# Reading a minibinder's interface through its substitutions

The target is a putative XRE-family transcriptional regulator from Desulfovibrionaceae: MNDLQTAFGDHLRFLRKAKNMTQEKLAEKSGLSVQYLGDVERGKANPTIAILEKIGSALEVSLVELFDIEDFQAHSDDLRQFVQEYVIRADSESIRRLYGIIRIISS

The starting design is a 77-residue minibinder: SFEGITVELLNEVLRALTRIGRRLRRRLRRVERSGKDPALARRLRIKLGIVRVAKIALVGYYFAFEQYKAARERRAQ

This is the structural model for those sequences.
């Protein structure tokens, strides 16, 4: 299961509940099946940008608000090891760019 | 290059930015509650905004890249 898809699904459920909408109502307003919307909220589907625009319109939120996910809690040892190996293999330009981003947000 | 980032790396970067954001928010709350250092509070708000924008951009990148990949795979079939 994709950590980002799960985090997005949880975020979408939070936004829907904050608007006092059921899955059925949001699906109706978005032009989606209730089953598909439920799959998105459970992290089982990967919606297109066009579908995300329909969902955002139905919730009266922008794509920026849909992408503004506060909580990324999923973590695994495999992902840690992958990042370590990526850094070892990455070229100098990629490392320089990554370091610059990290400096900005850590300082 | 279009090949630069895997989903696994993206998830780890988003997780790291989330941890940094949480630490910045806790620090900002303490500074704001004291009321004694408005310049530090302003700097912390700017850093938190940068973290938030970076996360939003990376999430948007994920959906755009996944849509691109899916379109390529359909044409290859």
């Amino acid at each position: 299961m994709n950590d980002l898809q799960t985090a997005f699904g949880d975020h979408l459920r939070f936004l829907r509940k904050a608007k006092n909408m059921t899955q059925e109502k949001l699906a109706e307003k978005s032009g989606l099946s209730v089953q598909y919307l439920g799959d998105v909220e459970r992290g089982k589907a990967n919606p297109t940008i066009a579908i995300l625009e329909k969902i955002g319109s139905a919730l009266e939120v922008s794509l920026v608000e849909l992408f503004d996910i506060e909580d990324f809690q999923a973590h695994s040892d495999d992902l840690r090891q992958f990042v370590q190996e990526y850094v070892i293999r990455a070229d100098s330009e990629s490392i320089r760019r990554l370091y610059g981003i990290i400096r900005i947000i850590s300082s | 290059s279009f090949e630069g980032i895997t989903v696994e790396l993206l998830n780890e970067v988003l997780r790291a930015l989330t941890r940094i954001g949480r630490r910045l928010r806790r620090r900002l709350r303490r500074v704001e509650r004291s009321g004694k250092d408005p310049a530090l509070a302003r700097r912390l708000r700017i850093k938190l905004g940068i973290v938030r924008v970076a996360k939003i951009a990376l999430v948007g990148y994920y959906f755009a890249f996944e849509q691109y990949k899916a379109a390529r795979e359909r044409r290859a079939q």

The target site combines hydrophobic residues, including Leu4, Phe8, Leu52 and Phe67, with an acidic loop running from Asp68 to Asp71. Two binder helices face it. Below, target residues are labelled as such, and all others belong to the binder. Every structure and outcome here comes from prediction rather than measurement, so real binding may differ.

## Candidate 1

Problem: Indicate whether Gly4Met, Ile56Lys and Val59Ile together raise, lower or preserve predicted binding.

Solution: They lower it, and the binder cannot be placed reliably. In the parent sequence, Ile56 on helix 2 rests against target Val64, Phe67 and Asp68. Lysine may bring unwelcome charge to this partly hydrophobic patch.

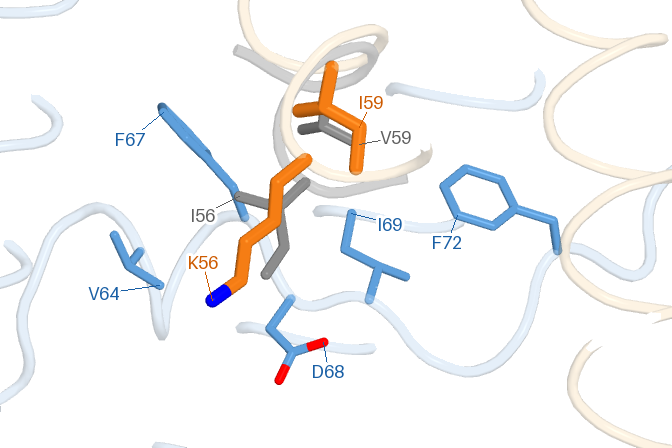
Ile56Lys and Val59Ile are overlaid on the parent pose, with old side chains gray, new ones orange, and target residues, including Val64, Phe67 and Ile69, blue. Each close-up shows one of several predicted models, with close polar atoms joined by dashes; some don't hold up in repeat predictions, and the text doesn't count them.

## Candidate 2

Problem: Is predicted binding preserved, improved or reduced following Val7Glu, Leu9Trp and Val59Phe?

Solution: Reduced, with no dependable binding geometry. Leu9 originally meets target Phe82 and Tyr86, while Val59 meets target Phe67 and Ile69. Both replacements are bulkier and may crowd those partners.

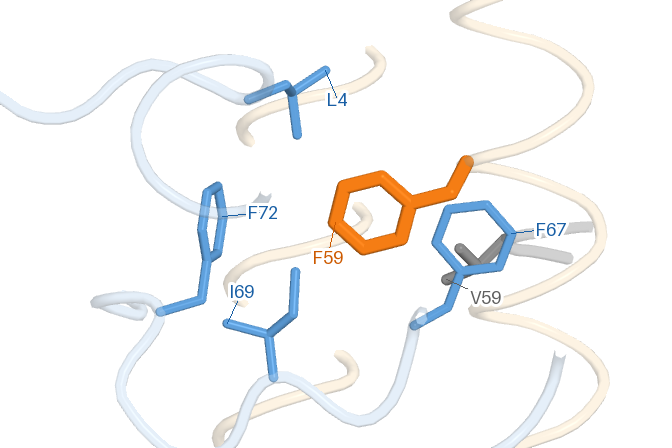
Val59Phe is shown with target Leu4, Phe67, Ile69 and Phe72.

## Candidate 3

Problem: Is the Leu17Ile, Val51Ser variant predicted to bind worse than the parent sequence?

Solution: Yes, and its placement is uncertain. Leu17 and Val51, one from each helix, share target Ile105 as a partner. Reshaping one and making the other polar could loosen that hydrophobic cluster.

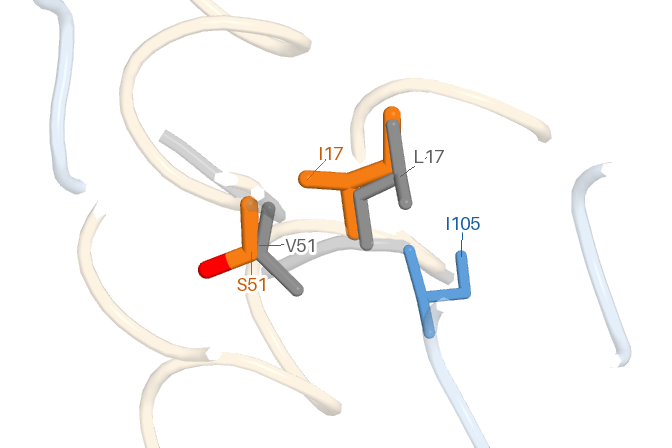
Leu17Ile and Val51Ser are overlaid on the parent pose beside target Ile105.

## Candidate 4

Problem: Classify the predicted effect of Glu8Ser, Arg52Glu and Phe63Thr as affinity-enhancing, affinity-reducing or neutral.

Solution: Affinity-reducing in the model, which finds no convincing complex. Arg52 originally forms a salt bridge with target Asp68, which glutamate would probably repel. Phe63 nestles among target Leu4, Phe8, Pro47, Leu52 and Phe67, a space threonine seems too small to fill.

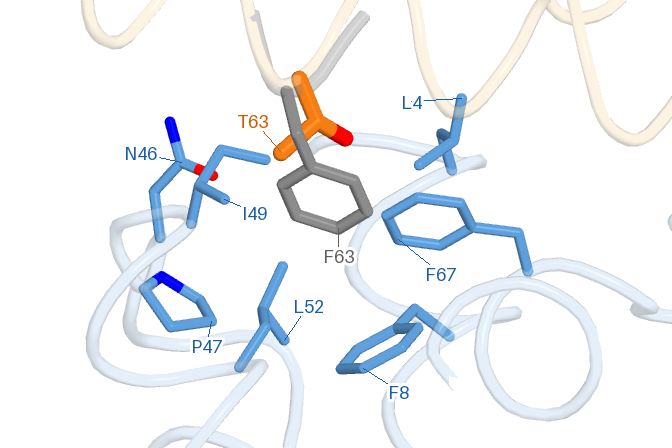
Phe63Thr is overlaid on the parent pose near target Phe8, Pro47, Leu52 and Phe67.

## Candidate 5

Problem: Do Leu9Phe, Glu12Arg and Phe63Gly raise, lower or preserve predicted binding?

Solution: They lower it, leaving the arrangement unresolved. Glycine removes the ring that occupies the target's hydrophobic pocket and may also destabilize helix 2, though the two helix 1 substitutions could contribute.

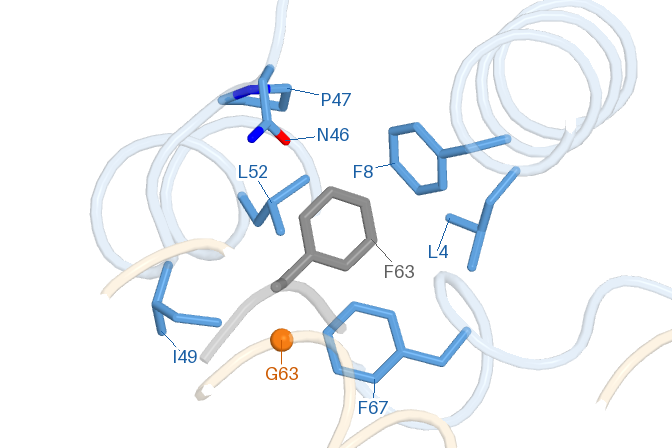
Phe63Gly is overlaid on the parent pose near target Phe8, Pro47, Leu52 and Phe67.

## Candidate 6

Problem: Is modelled binding preserved, improved or reduced following Thr18Tyr, Lys47Tyr and Ile56Phe?

Solution: Reduced, without a trustworthy pose. In the parent sequence, Thr18 only grazes target Glu70 and Phe72, and Lys47 hydrogen-bonds to the backbone of target Ser107. Three new rings may be hard to accommodate, and that bond may be lost.

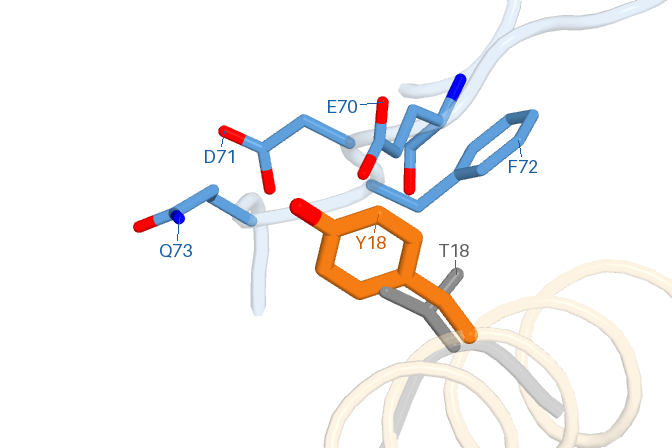
Thr18Tyr is overlaid on the parent pose beside target Glu70 through Gln73.

## Candidate 7

Problem: Is the Glu12Asp, Gln67Val variant expected to bind worse than the parent sequence?

Solution: Yes, and no clear docking emerges. Glu12 originally lies against target Leu79, and aspartate has less reach. Gln67 hydrogen-bonds to the backbone of target Ile49, which a valine side chain cannot do.

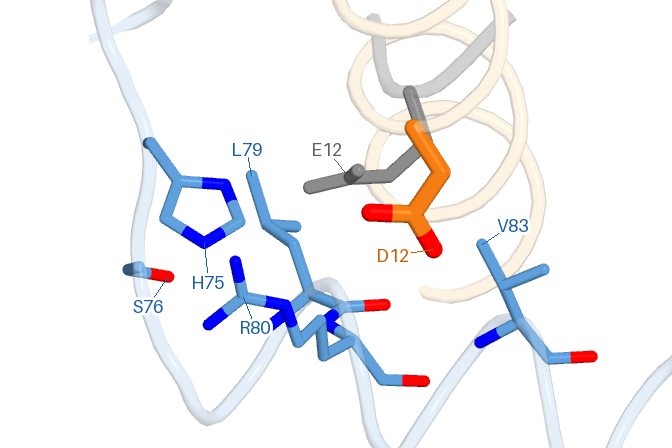
Glu12Asp is overlaid on the parent pose near target Ser76, Leu79 and Val83.

## Candidate 8

Problem: Is the combination of Leu9Ile, Arg52Leu and Gln67Glu computed to be affinity-enhancing, affinity-reducing or neutral?

Solution: It reduces computed affinity, and the binder's position becomes doubtful. Leucine cannot keep the salt bridge to target Asp68, which is one plausible cost. Glutamate's own effect near target Ile49 cannot be separated out.

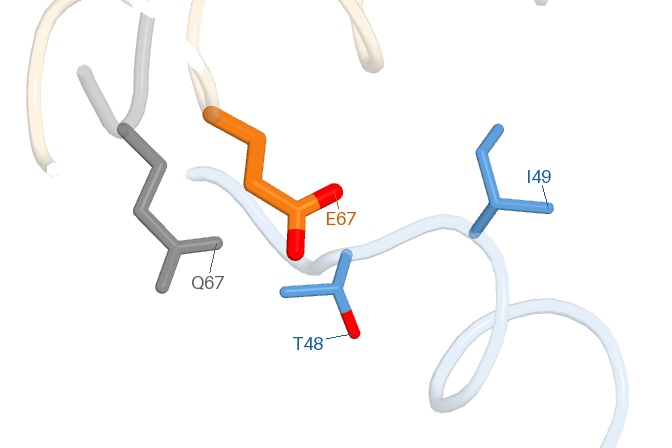
Gln67Glu is shown with target Thr48 and Ile49.

## Candidate 9

Problem: Indicate whether Glu8Asp, Leu24Tyr and Val59Ala raise, lower or preserve predicted binding.

Solution: They lower it, with no reliable complex to inspect. Leu24 has no persistent target partner, but Glu8 touches target Phe82, and Val59 touches target Phe67 and Ile69. Shortening those two side chains may leave gaps.

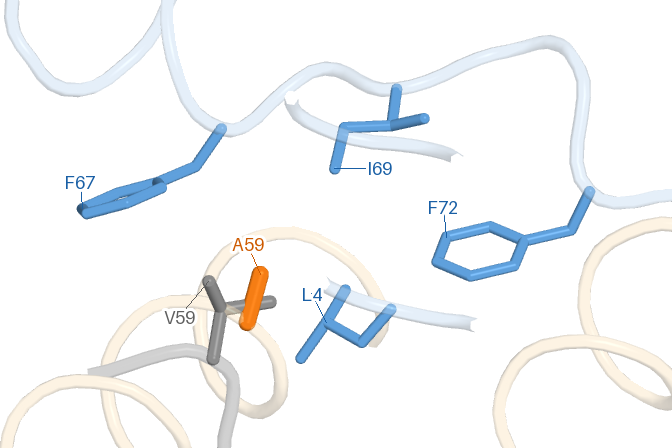
Val59Ala is shown with target Leu4, Phe67, Ile69 and Phe72.

## Candidate 10

Problem: Is predicted binding preserved, improved or reduced following Leu10Met, Asn11Glu and Glu12Phe?

Solution: Improved, so this becomes the parent sequence. Where Glu12 meets only target Leu79, Phe12 also reaches target Phe82, Val83 and Leu98. That hydrophobic packing may outweigh the apparent costs nearby on helix 1. Met10 loses contact with target Leu4, while Glu11 gives up a hydrogen bond to that residue's backbone and sits near the like charge of target Asp3.

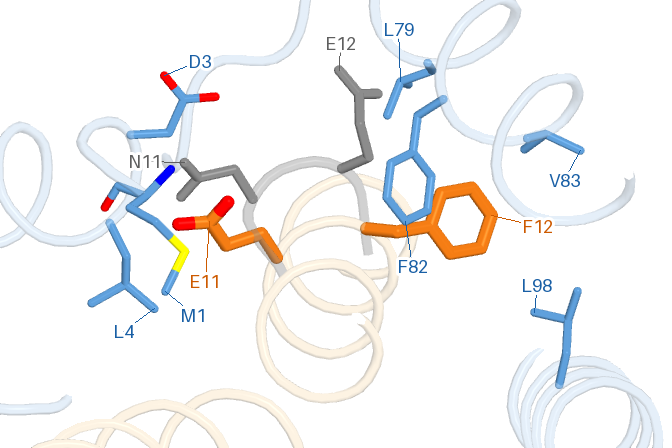
Asn11Glu and Glu12Phe are shown with target Asp3, Leu4, Leu79, Phe82, Val83 and Leu98.

## Candidate 11

Problem: Is the Met10Leu, Glu11Asn, Leu14Phe variant predicted to bind worse than the parent sequence?

Solution: No, it is better, and all three substitutions carry forward. Two restore starting residues: Leu10 makes no lasting contact, while Asn11 regains the backbone hydrogen bond to target Leu4 and removes the charge beside target Asp3. The binder shifts, and Phe14 meets target Leu4, Ala7 and Ile69, whereas leucine meets target Leu4 and Phe72. Both charge relief and new packing may help.

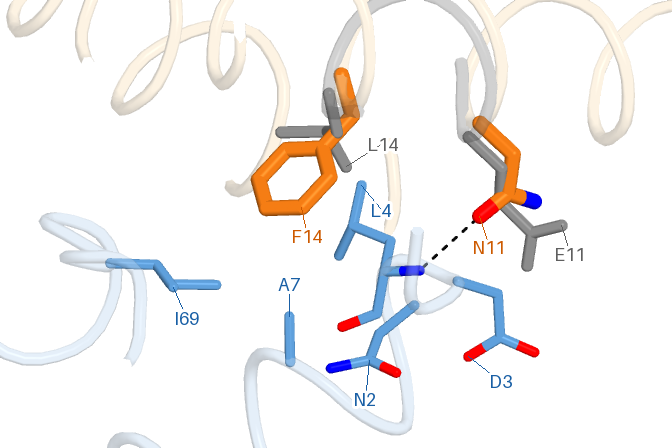
Glu11Asn and Leu14Phe are shown with target Asp3, Leu4, Ala7 and Ile69, with the old binder overlaid on the new pose.

## Candidate 12

Problem: Classify the predicted effect of Arg22Tyr, Val59Ile and Glu66Ala as affinity-enhancing, affinity-reducing or neutral.

Solution: Strongly affinity-reducing in the prediction. Tyr22 loses arginine's salt bridge to target Asp71 and hydrogen bond to target Gln73. Ala66 loses a hydrogen bond to target Asn46, and Lys55 releases the backbone of target Ile69. These polar losses may add up. Ile59 keeps valine's partners, although its extra bulk could still matter.

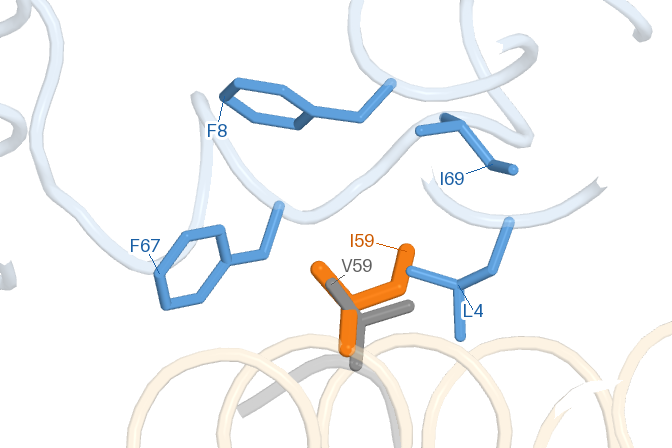
Val59Ile is shown with target Leu4, Phe8, Phe67 and Ile69, with the old binder overlaid on the new pose.

## Candidate 13

Problem: Do Glu66Met and Gln67Asp raise, lower or preserve modelled binding?

Solution: They raise it, giving a new parent sequence. Asp67 retains glutamine's contact with target Thr48 and its backbone hydrogen bond to target Ile49, and both Asp67 and Phe63 now press against that isoleucine. The shorter side chain may let helix 2 settle closer. Met66 gives up the hydrogen bond to target Asn46, suggesting that this bond is dispensable.

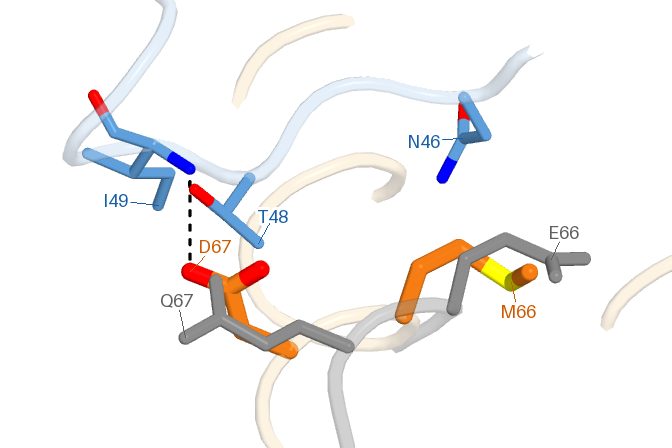
Gln67Asp and Glu66Met are shown with target Asn46, Thr48 and Ile49.

## Candidate 14

Problem: Is predicted binding preserved, improved or reduced following Val59Asp, Gly60Thr and Tyr62Leu?

Solution: Greatly reduced, and no credible pose remains. Val59 sits among target Leu4, Phe67 and Ile69, where burying a charge is probably costly. Threonine also adds bulk near target Phe67, and leucine cannot reproduce tyrosine's hydrogen bond to target Asn46.

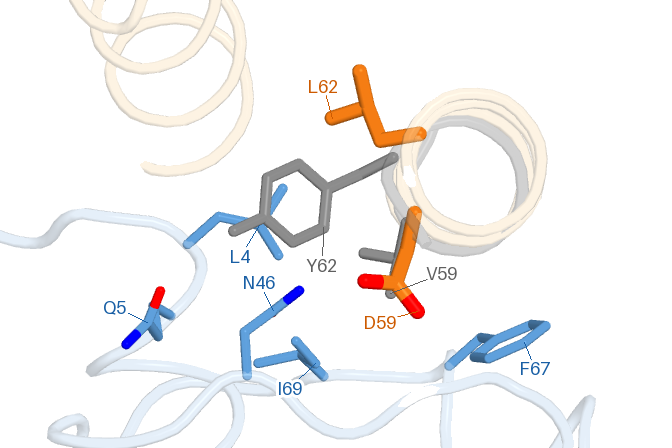
Val59Asp and Tyr62Leu are overlaid on the parent pose near target Leu4, Asn46, Phe67 and Ile69.

## Candidate 15

Problem: Is the Thr18Ile, Ile56Ala, Phe63Arg variant expected to bind worse than the parent sequence?

Solution: Yes, far worse, and its docking is uncertain. Alanine shortens the side chain covering target Val64 and Phe67, while arginine brings charge to the pocket lined by target Phe8, Ile49 and Leu52. Either could disrupt the hydrophobic centre of the interface.

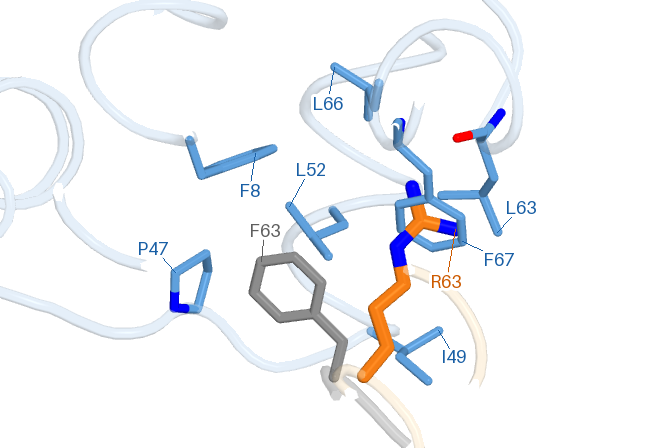
Phe63Arg is overlaid on the parent pose near target Phe8, Ile49, Leu52 and Phe67.

## Candidate 16

Problem: Classify the predicted effect of Arg22His, Arg29Ala and Tyr62Phe as affinity-enhancing, affinity-reducing or neutral.

Solution: Roughly neutral, so the parent sequence stays. His22 trades the salt bridge with target Asp71 for contact with target His75. Phe62 keeps target Leu4 but loses target Asn46, and position 29 has no steady partner either way. The salt bridge and tyrosine hydroxyl thus seem replaceable in this combination.

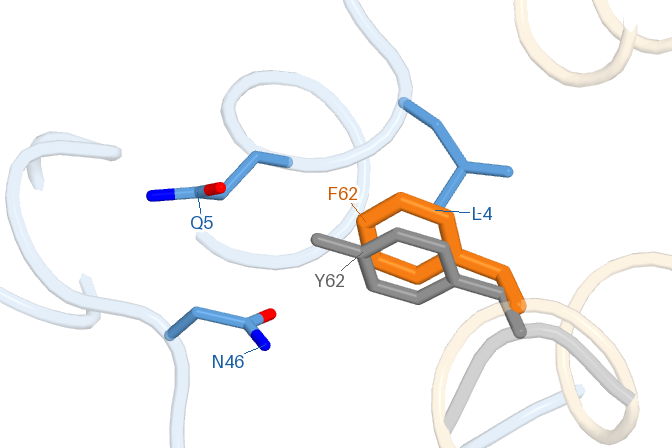
Tyr62Phe is shown with target Leu4, Gln5 and Asn46.

## Candidate 17

Problem: Indicate whether Phe12Glu, Phe14Tyr and Asp67Gly raise, lower or preserve predicted binding.

Solution: They lower it. Tyr14 loses target Ile69, perhaps because its hydroxyl suits that hydrophobic spot poorly. Gly67 lets go of target Thr48 and Ile49, including the backbone hydrogen bond. Phe12 no longer has a stable partner in this parent sequence, and Glu12 finds none, so contacts reveal no effect there.

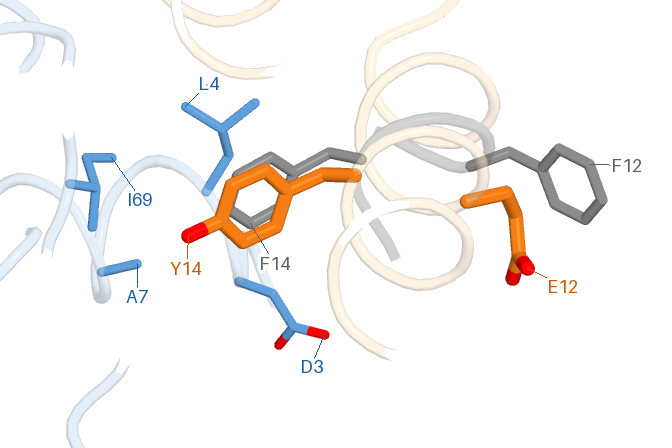
Phe14Tyr and Phe12Glu are shown with target Asp3, Leu4, Ala7 and Ile69.

## Candidate 18

Problem: Is computed binding preserved, improved or reduced following Arg22Leu and Arg52His?

Solution: Reduced. Leu22 merely brushes target Asp71, and His52 offers a hydrogen bond to target Asp68 in place of salt bridges to target Asp68 and Glu70. Lys55 also loses its backbone bond to target Ile69. Removing both arginines probably leaves the acidic loop poorly complemented.

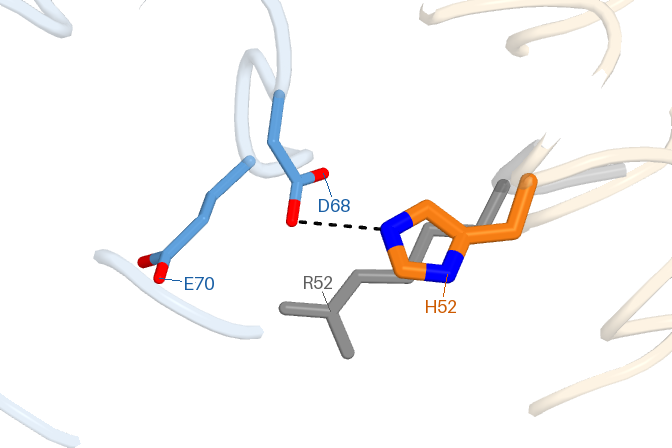
Arg52His is shown with target Asp68 and Glu70.

## What does this target want from a binder?

The best design is candidate 13, predicted to bind far better than the start: SFEGITVELLNFVFRALTRIGRRLRRRLRRVERSGKDPALARRLRIKLGIVRVAKIALVGYYFAFMDYKAARERRAQ

Its net substitutions are Glu12Phe, Leu14Phe, Glu66Met and Gln67Asp.

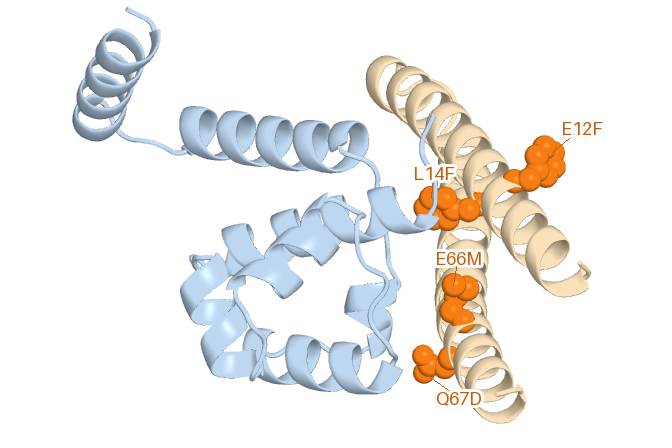
The final complex shows the target in pale blue and the binder in pale orange, with side chains that differ from the start as orange spheres.

The predictions favor a hydrophobic stripe on helix 2: Ile56 against target Val64 and Phe67, a compact Val59 against target Leu4, Phe67 and Ile69, and an aromatic Phe63 in the pocket around target Phe8 and Leu52. From helix 1, Phe14 extends this surface across target Leu4, Ala7 and Ile69.

Around that centre, they favor positive charge facing the acidic loop, especially Arg52, with Arg22 apparently more negotiable. Asn11, Lys55 and Asp67 supply hydrogen bonds to the target backbone, and position 62 seems to accept tyrosine or phenylalanine.

They disfavor combinations that shrink or charge positions 56, 59 or 63, enlarge 56 or 59, remove the positive charge at 52, or strip the polar side chain from 67. Because every candidate changes several residues, each of these preferences remains an inference.